Interviewer: The target is 50S ribosomal protein L10: MEGVGFVGGGLALGSRPSAAAARCGRTTVSMGAESVKNRNRRVGIVDKVREQLDKSTLAFALPLEGYTVKEVSELRNVIPENSCALAVKNTLFRIAIADSTWDVAGDLTKGSNLWIFTEEADMKGTVSTLAQSFWNATAICPF

The starting minibinder is: SEEIIKRAEKRFAEIGVFALLESLENREEREEIMKDYKKELKEFKKELKELKKEGLSEEELRRRIAKLGYKHFLKAMDKAIEIIEARQ

A model of the two together, with the target as the first chain:
């Protein structure tokens, strides 16, 4: 009386739904889940940018081309505490400033930039630190 | 070499994308800041041409370029800050 195994149970995994139903269900679930995750990530980045802009008097961009994650991390460690450095895709940054009072005065480099957000009290310190980090012999001409 | 100098010029030109807070007057200030930044870029390029004539090794050329970039970048950003602070 050990017949606890079900042969034709509701778990009929061998049963094939119609091709249309399977395609529709698979496509909807897979694409929907991926789209939601990507949207949430992008919304989080946009929200971060907007938060920083609300605190800032000046924001400016440095090109990321040619810099490692370690070098960017080191830069974040040396700027004044109330200043913020965020790597942001250009498309997300433009979304973040849409319908705001902020405007971009120049042409963004392609892809992503390292955006520096600074409050009035920290502008000089932030710029001075960045100039030292960005324009030293080791960093500036690796290429 | 020519490549090192072109990279330094490109690097300077690509910095200085600014997002500034506020009004139509801030738009005018942004344009003034960018105009001054472009002026410093021209001076940087001029000094790089003179530096190229000195026949330096690549290592020394990189060091000298970094020093010039630092000088001109600070000058441009100090002016930007001055403009911002004057209107605050």
């Amino acid at each position: 009386m050990e017949g606890v195994g079900f042969v034709g149970g509701g778990l009929a995994l061998g049963s094939r739904p119609s091709a249309a139903a399977a395609r529709c269900g698979r496509t909807t679930v897979s694409m929907g889940a991926e789209s939601v995750k990507n949207r949430n990530r992008r919304v989080g980045i946009v929200d971060k940018v907007r938060e920083q802009l609300d605190k800032s008097t000046l924001a400016f961009a440095l090109p990321l081309e040619g810099y490692t994650v370690k070098e960017v991390s080191e830069l974040r460690n040396v700027i004044p505490e109330n200043s913020c450095a965020l790597a942001v895709k250009n498309t997300l940054f433009r979304i973040a400033i849409a319908d705001s009072t902020w405007d971009v005065a120049g042409d963004l480099t392609k892809g992503s930039n390292l955006w520096i957000f600074t409050e009035e009290a920290d502008m000089k310190g932030t710029v001075s630190t960045l100039a030292q980090s960005f324009w030293n012999a080791t960093a500036i001409c690796p290429f | 070499s020519e490549e090192i100098i072109k990279r330094a010029e490109k690097r300077f030109a690509e910095i200085g994308v600014f997002a500034l807070l506020e009004s139509l007057e801030n738009r005018e200030e942004r344009e003034e800041i960018m105009k001054d930044y472009k002026k410093e870029l021209k001076e940087f390029k001029k000094e790089l041409k003179e530096l190229k004539k000195e026949g330096l090794s690549e290592e020394e050329l990189r060091r000298r370029i970094a020093k010039l970039g630092y000088k001109h970048f600070l000058k441009a950003m100090d002016k930007a800050i001055e403009i911002i602070e004057a209107r605050q």

Designer: Every structure and binding outcome discussed here is predicted by computation, not measured.

Interviewer: What happens with the binder's phenylalanine 73 to tyrosine and glutamate 85 to alanine?

Designer: The candidate scores far below the start. Tyr73 keeps the target's Ala131 and Trp135 as neighbours, while Ala85 loses a faint contact with its Met123. Binder Arg11 also loses its hydrogen bond to target Tyr67. Either replacement could be responsible.

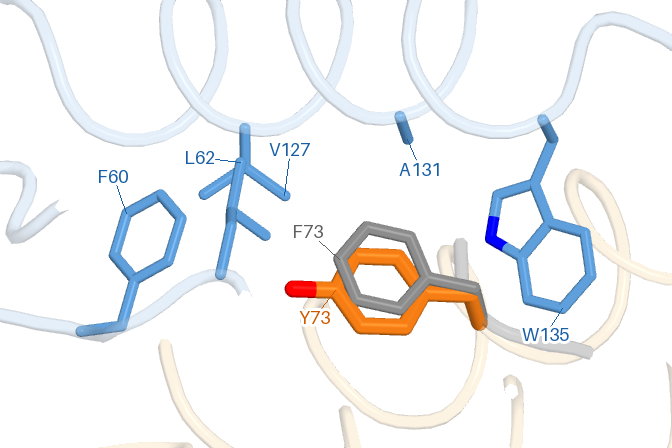
Phenylalanine 73 to tyrosine near target Ala131 and Trp135, with the old side chain gray, the new orange and target residues blue. Dashes in these pictures mark polar contacts in a single prediction; some don't hold up in repeat predictions, and the text doesn't count them.

Interviewer: And leucine 20 to lysine with glutamate 85 to leucine?

Designer: This outperforms the start in silico and becomes the working design. The pose shifts: position 20 trades its backbone bond with target Asp103 for one with Thr57, and the lysine bonds to Asp54's backbone. Binder Gly16 and Phe18 now pair with the target strand at Ala61 and Ala59. Leu85 rests against target Glu120 and Met123, which glutamate only grazed. Both replacements may contribute.

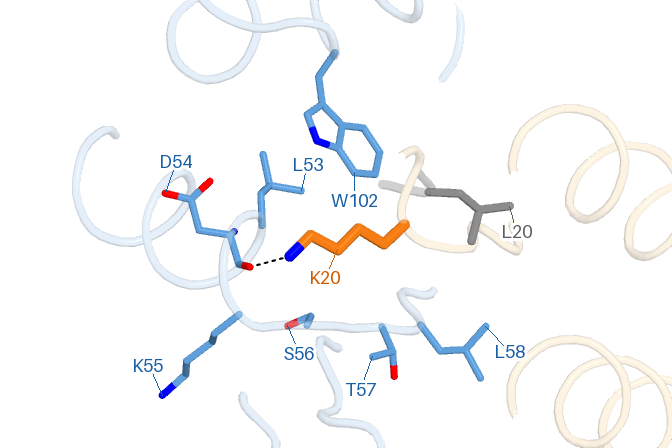
Leucine 20 to lysine, with target Asp54, Thr57 and Trp102.

Interviewer: What about arginine 11 to leucine with tyrosine 70 to tryptophan?

Designer: The pair scores below the working design. Leu11 exchanges target Phe134 for Pro63, and Trp70 leaves Ala131, Gln132 and Trp135 for Leu62, Phe134 and Pro142. The binder moves and loses Gly16's backbone bond, perhaps a greater cost than the new contacts repay.

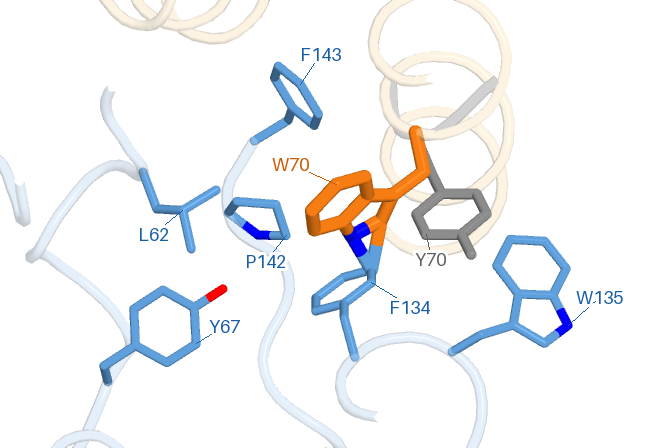
Tyrosine 70 to tryptophan, with target Leu62, Phe134 and Pro142.

Interviewer: Glutamate 14 to glutamine, together with glycine 16 to tryptophan?

Designer: That candidate underperforms in silico. Gln14 touches target Pro63 as before. Trp16 keeps the bond to target Ala61 and adds contacts from Gly106 to Leu108. The ring may be too bulky there, but the lost charge at 14 could also matter.

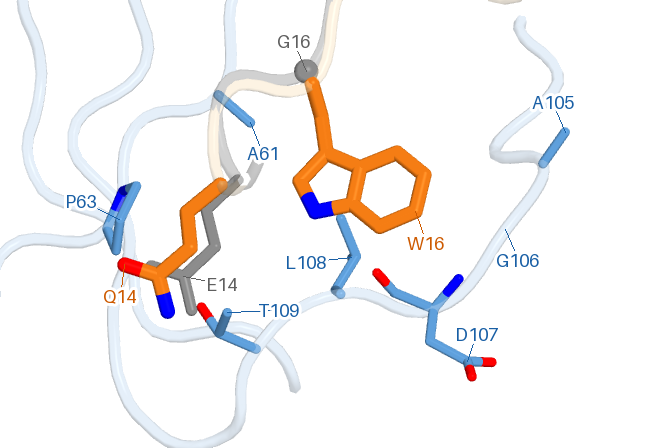
Glycine 16 to tryptophan and glutamate 14 to glutamine, with target Ala61, Pro63 and Asp107.

Interviewer: How does alanine 8 to leucine fare?

Designer: It scores far below the working design. Both residues lie against target Phe143, so the contacts don't explain the drop. Possibly only a small side chain fits.

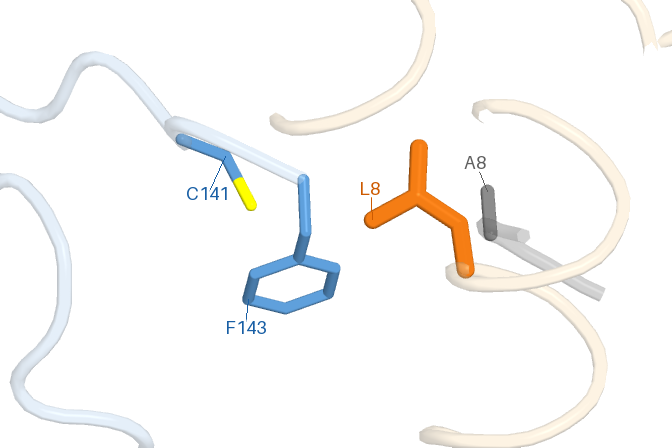
Alanine 8 to leucine, with target Cys141 and Phe143.

Interviewer: Alanine 13 to isoleucine, in that same helix?

Designer: It underperforms in silico, although a position with no lasting target contact gains a backbone bond to Gly106. Isoleucine's branched side chain suits helices less well than alanine, which may be the cost.

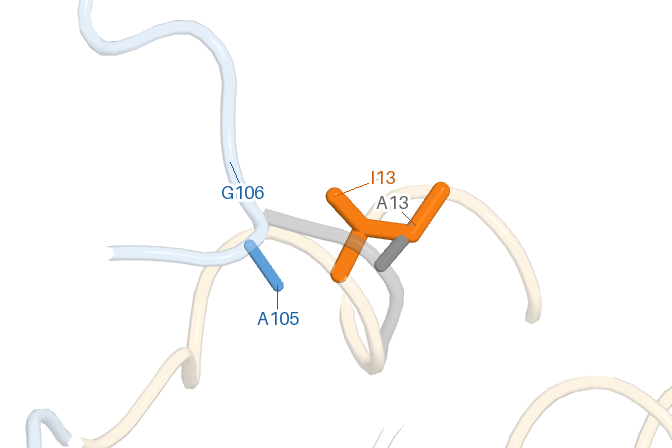
Alanine 13 to isoleucine, with target Ala105 and Gly106.

Interviewer: And arginine 7 to glutamine?

Designer: The candidate underperforms by a wide margin in silico. Arg7 has no stable target contact in the working design, and Gln7 merely brushes the target's Glu65. The contacts leave this unexplained, though positive charge near that glutamate might matter.

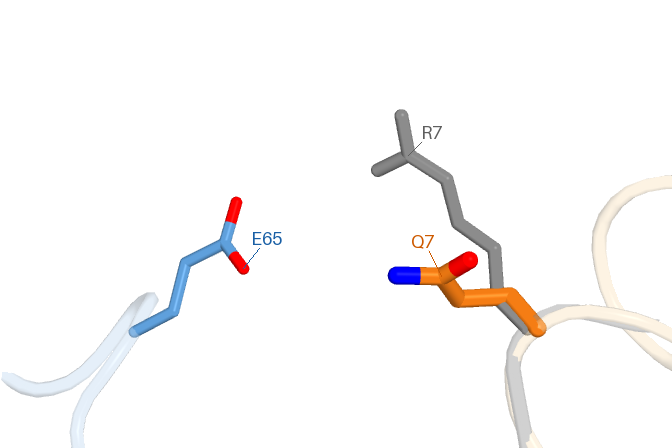
Arginine 7 to glutamine, with target Glu65.

Interviewer: What does phenylalanine 73 to tryptophan do?

Designer: It scores below the working design. The larger ring leaves target Ala131 for Phe60, Val127 and Phe143, and the pose changes, suggesting that it cannot fit where phenylalanine sits.

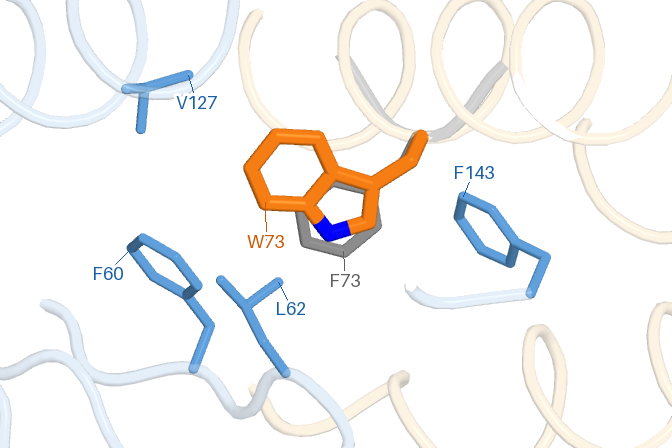
Phenylalanine 73 to tryptophan, with target Phe60, Val127 and Phe143.

Interviewer: On the binder's strand, phenylalanine 18 to leucine?

Designer: This underperforms in silico. The backbone bond to target Ala59 and the contact with Trp115 remain, while Leu108 gives way to Phe93 and Trp102. A flat aromatic ring may fill this hydrophobic pocket better.

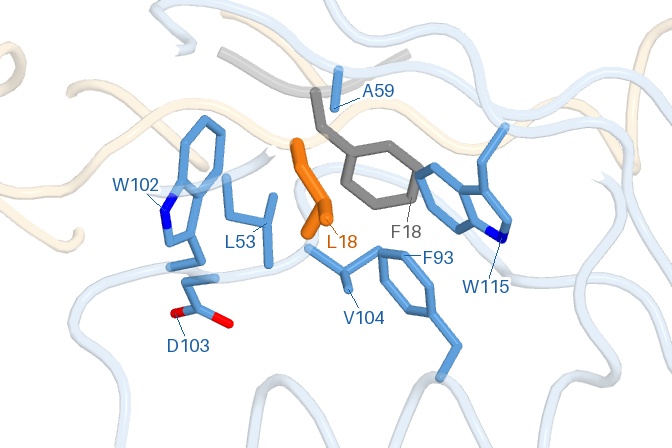
Phenylalanine 18 to leucine, with target Ala59, Phe93, Trp102 and Trp115.

Interviewer: Phenylalanine 18 to methionine, with isoleucine 65 to serine?

Designer: Together they score below the working design. Met18 likewise reaches target Phe93 and Trp102 but loses Leu108. Ser65 gives up light contacts with target Trp135 and Phe143. The pose shifts, and binder Met77 leaves target Phe60. The replacements' effects cannot be separated.

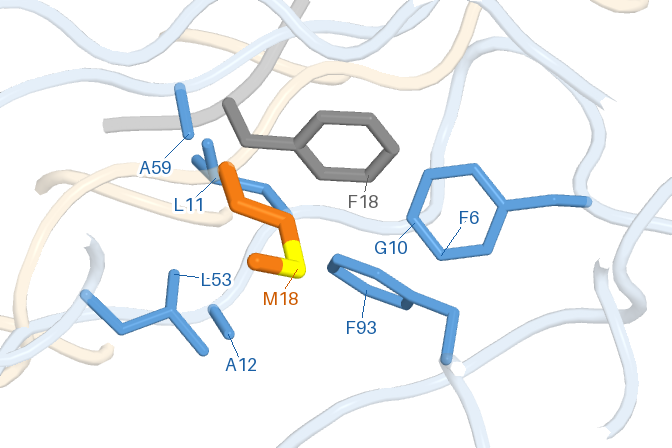
Phenylalanine 18 to methionine, with target Leu53, Ala59 and Phe93.

Interviewer: What about glycine 16 to alanine?

Designer: It outperforms the working design in silico and takes its place. The backbone bond to target Ala61 stays, while binder Phe18 gains target Val104 and binder Phe73 gains target Phe134. Alanine is less flexible than glycine, so it plausibly steadies the strand without tryptophan's bulk.

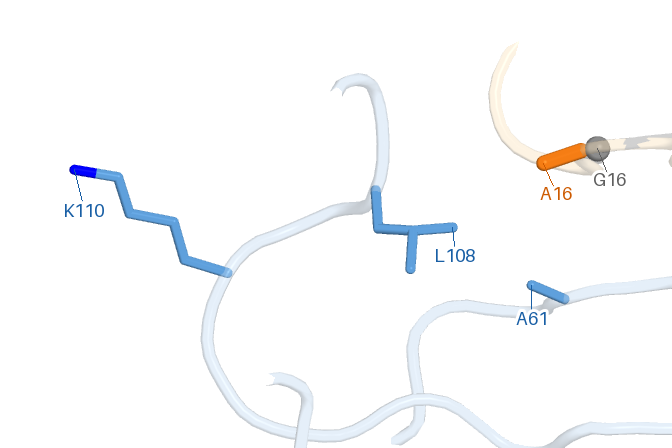
Glycine 16 to alanine, with target Ala61 and Leu108.

Interviewer: With Ala16 in place, how does phenylalanine 18 to leucine do?

Designer: It scores below the new working design. Leucine again gains target Phe93 and loses Leu108, and binder Val17 loses target Phe60. The pocket still seems to prefer the ring.

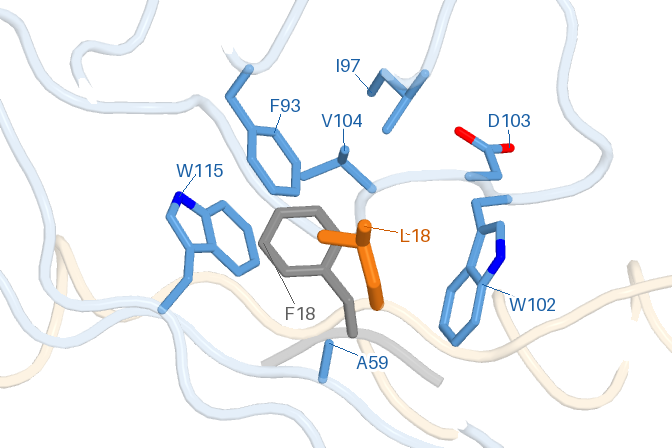
Phenylalanine 18 to leucine, with target Phe93, Trp102, Val104 and Trp115.

Interviewer: And lysine 20 to methionine?

Designer: That scores far below the working design. Lys20 bonds to the backbones of target Leu53, Asp54 and Thr57, whereas methionine keeps only the contact with Trp102. It has similar reach but no amino group to offer backbone carbonyls, so the lysine probably anchors this end of the strand.

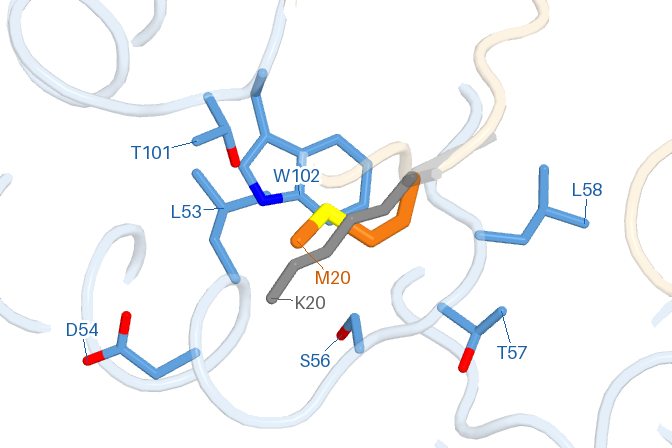
Lysine 20 to methionine, with target Leu53, Asp54, Thr57 and Trp102.

Interviewer: Methionine 34 to leucine, in the binder's second helix?

Designer: It underperforms in silico. Leu34 reaches target Ala105, where methionine has no consistent contact. However, binder Ile15 and Phe73 both lose target Phe134, and binder Phe18 loses Leu108, which may outweigh the gain.

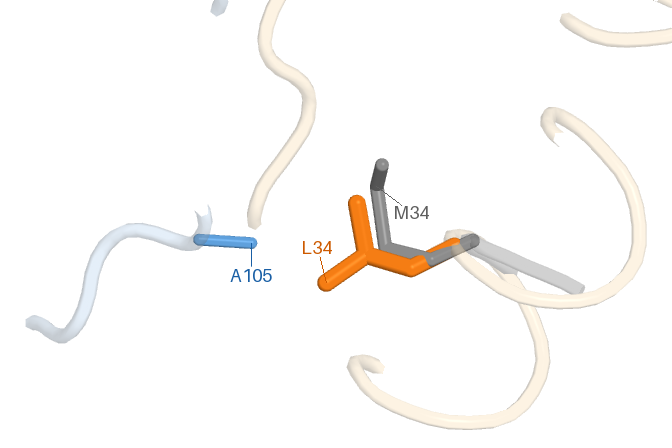
Methionine 34 to leucine, with target Ala105.

Interviewer: What about phenylalanine 18 to leucine with leucine 24 to glutamate?

Designer: The combination scores below the working design. Neither residue at loop position 24 holds a target contact, and Leu18 once more loses target Leu108. Since Leu18 also underperforms alone, the glutamate's effect is unclear.

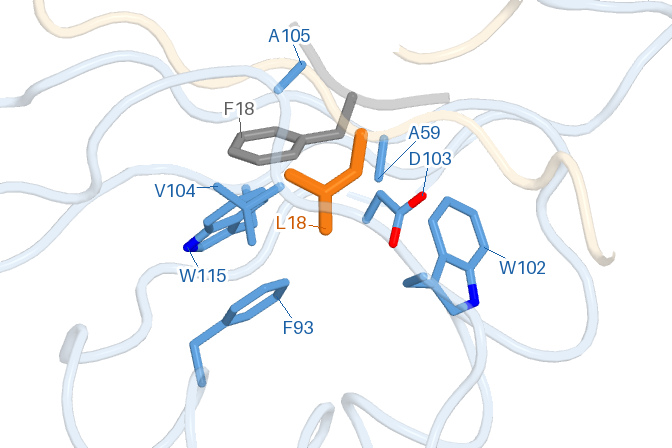
Phenylalanine 18 to leucine, with target Phe93, Trp102 and Trp115.

Interviewer: And valine 17 to isoleucine?

Designer: It underperforms in silico. Valine sits against target Phe60, while isoleucine only skims that residue, Leu58, Ala59 and Ala105. The extra carbon may spoil a close fit.

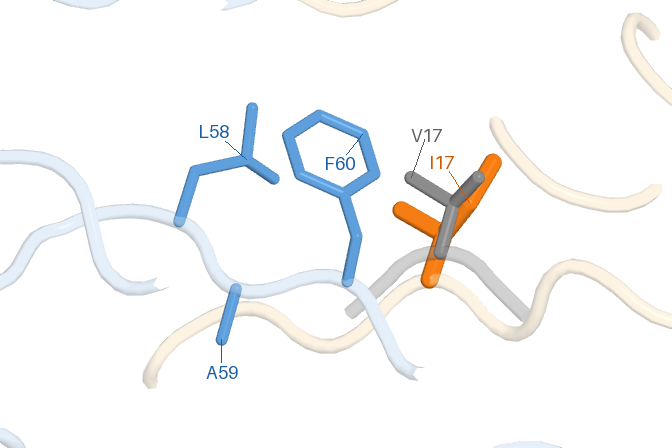
Valine 17 to isoleucine, with target Leu58, Ala59 and Phe60.

Interviewer: Which design comes out best?

Designer: The one carrying leucine 20 to lysine, glutamate 85 to leucine and glycine 16 to alanine. It scores far above the start, and its predicted interface is confident.

Its sequence is: SEEIIKRAEKRFAEIAVFAKLESLENREEREEIMKDYKKELKEFKKELKELKKEGLSEEELRRRIAKLGYKHFLKAMDKAIEIILARQ

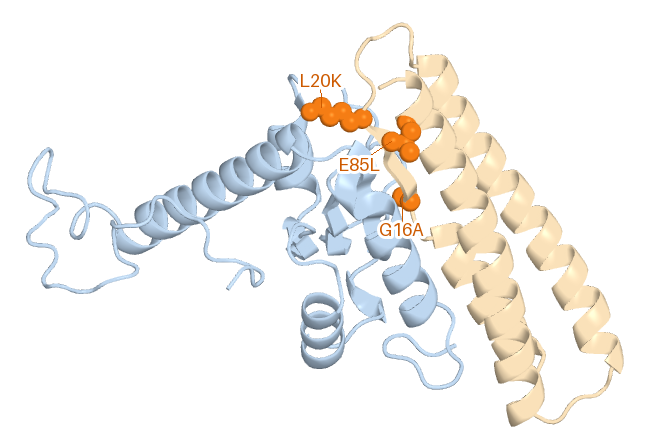
The final complex, with the target pale blue, the binder pale orange and side chains that differ from the start as orange spheres.

Interviewer: So what does this target want from a binder?

Designer: The predictions favor a short strand paired with the target's Ala61, Ala59 and Thr57. Along it, they favor alanine at binder position 16, valine at 17 against target Phe60, phenylalanine at 18 among target Trp102, Val104, Leu108 and Trp115, and lysine at 20 bonding to the backbone of target Leu53 and Asp54.

Beside the strand, the binder's third helix lays mostly hydrophobic side chains, Tyr70, Phe73, Leu74, Met77, Ile81, Ile84 and Leu85, along the target from Glu120 to Trp135, though Leu85's own contribution is never isolated. In the first helix, the predictions favor a small Ala8 against target Phe143 and keeping Arg7, which in the final model joins binder Arg11 in bonding to the backbone of the target's tail.

They disfavor larger side chains at binder positions 8, 13, 17 and 73, losing the ring at 18, and removing the positive charge at 7 or 20. Added contacts alone are a poor guide, since several candidates gain them and still underperform in silico.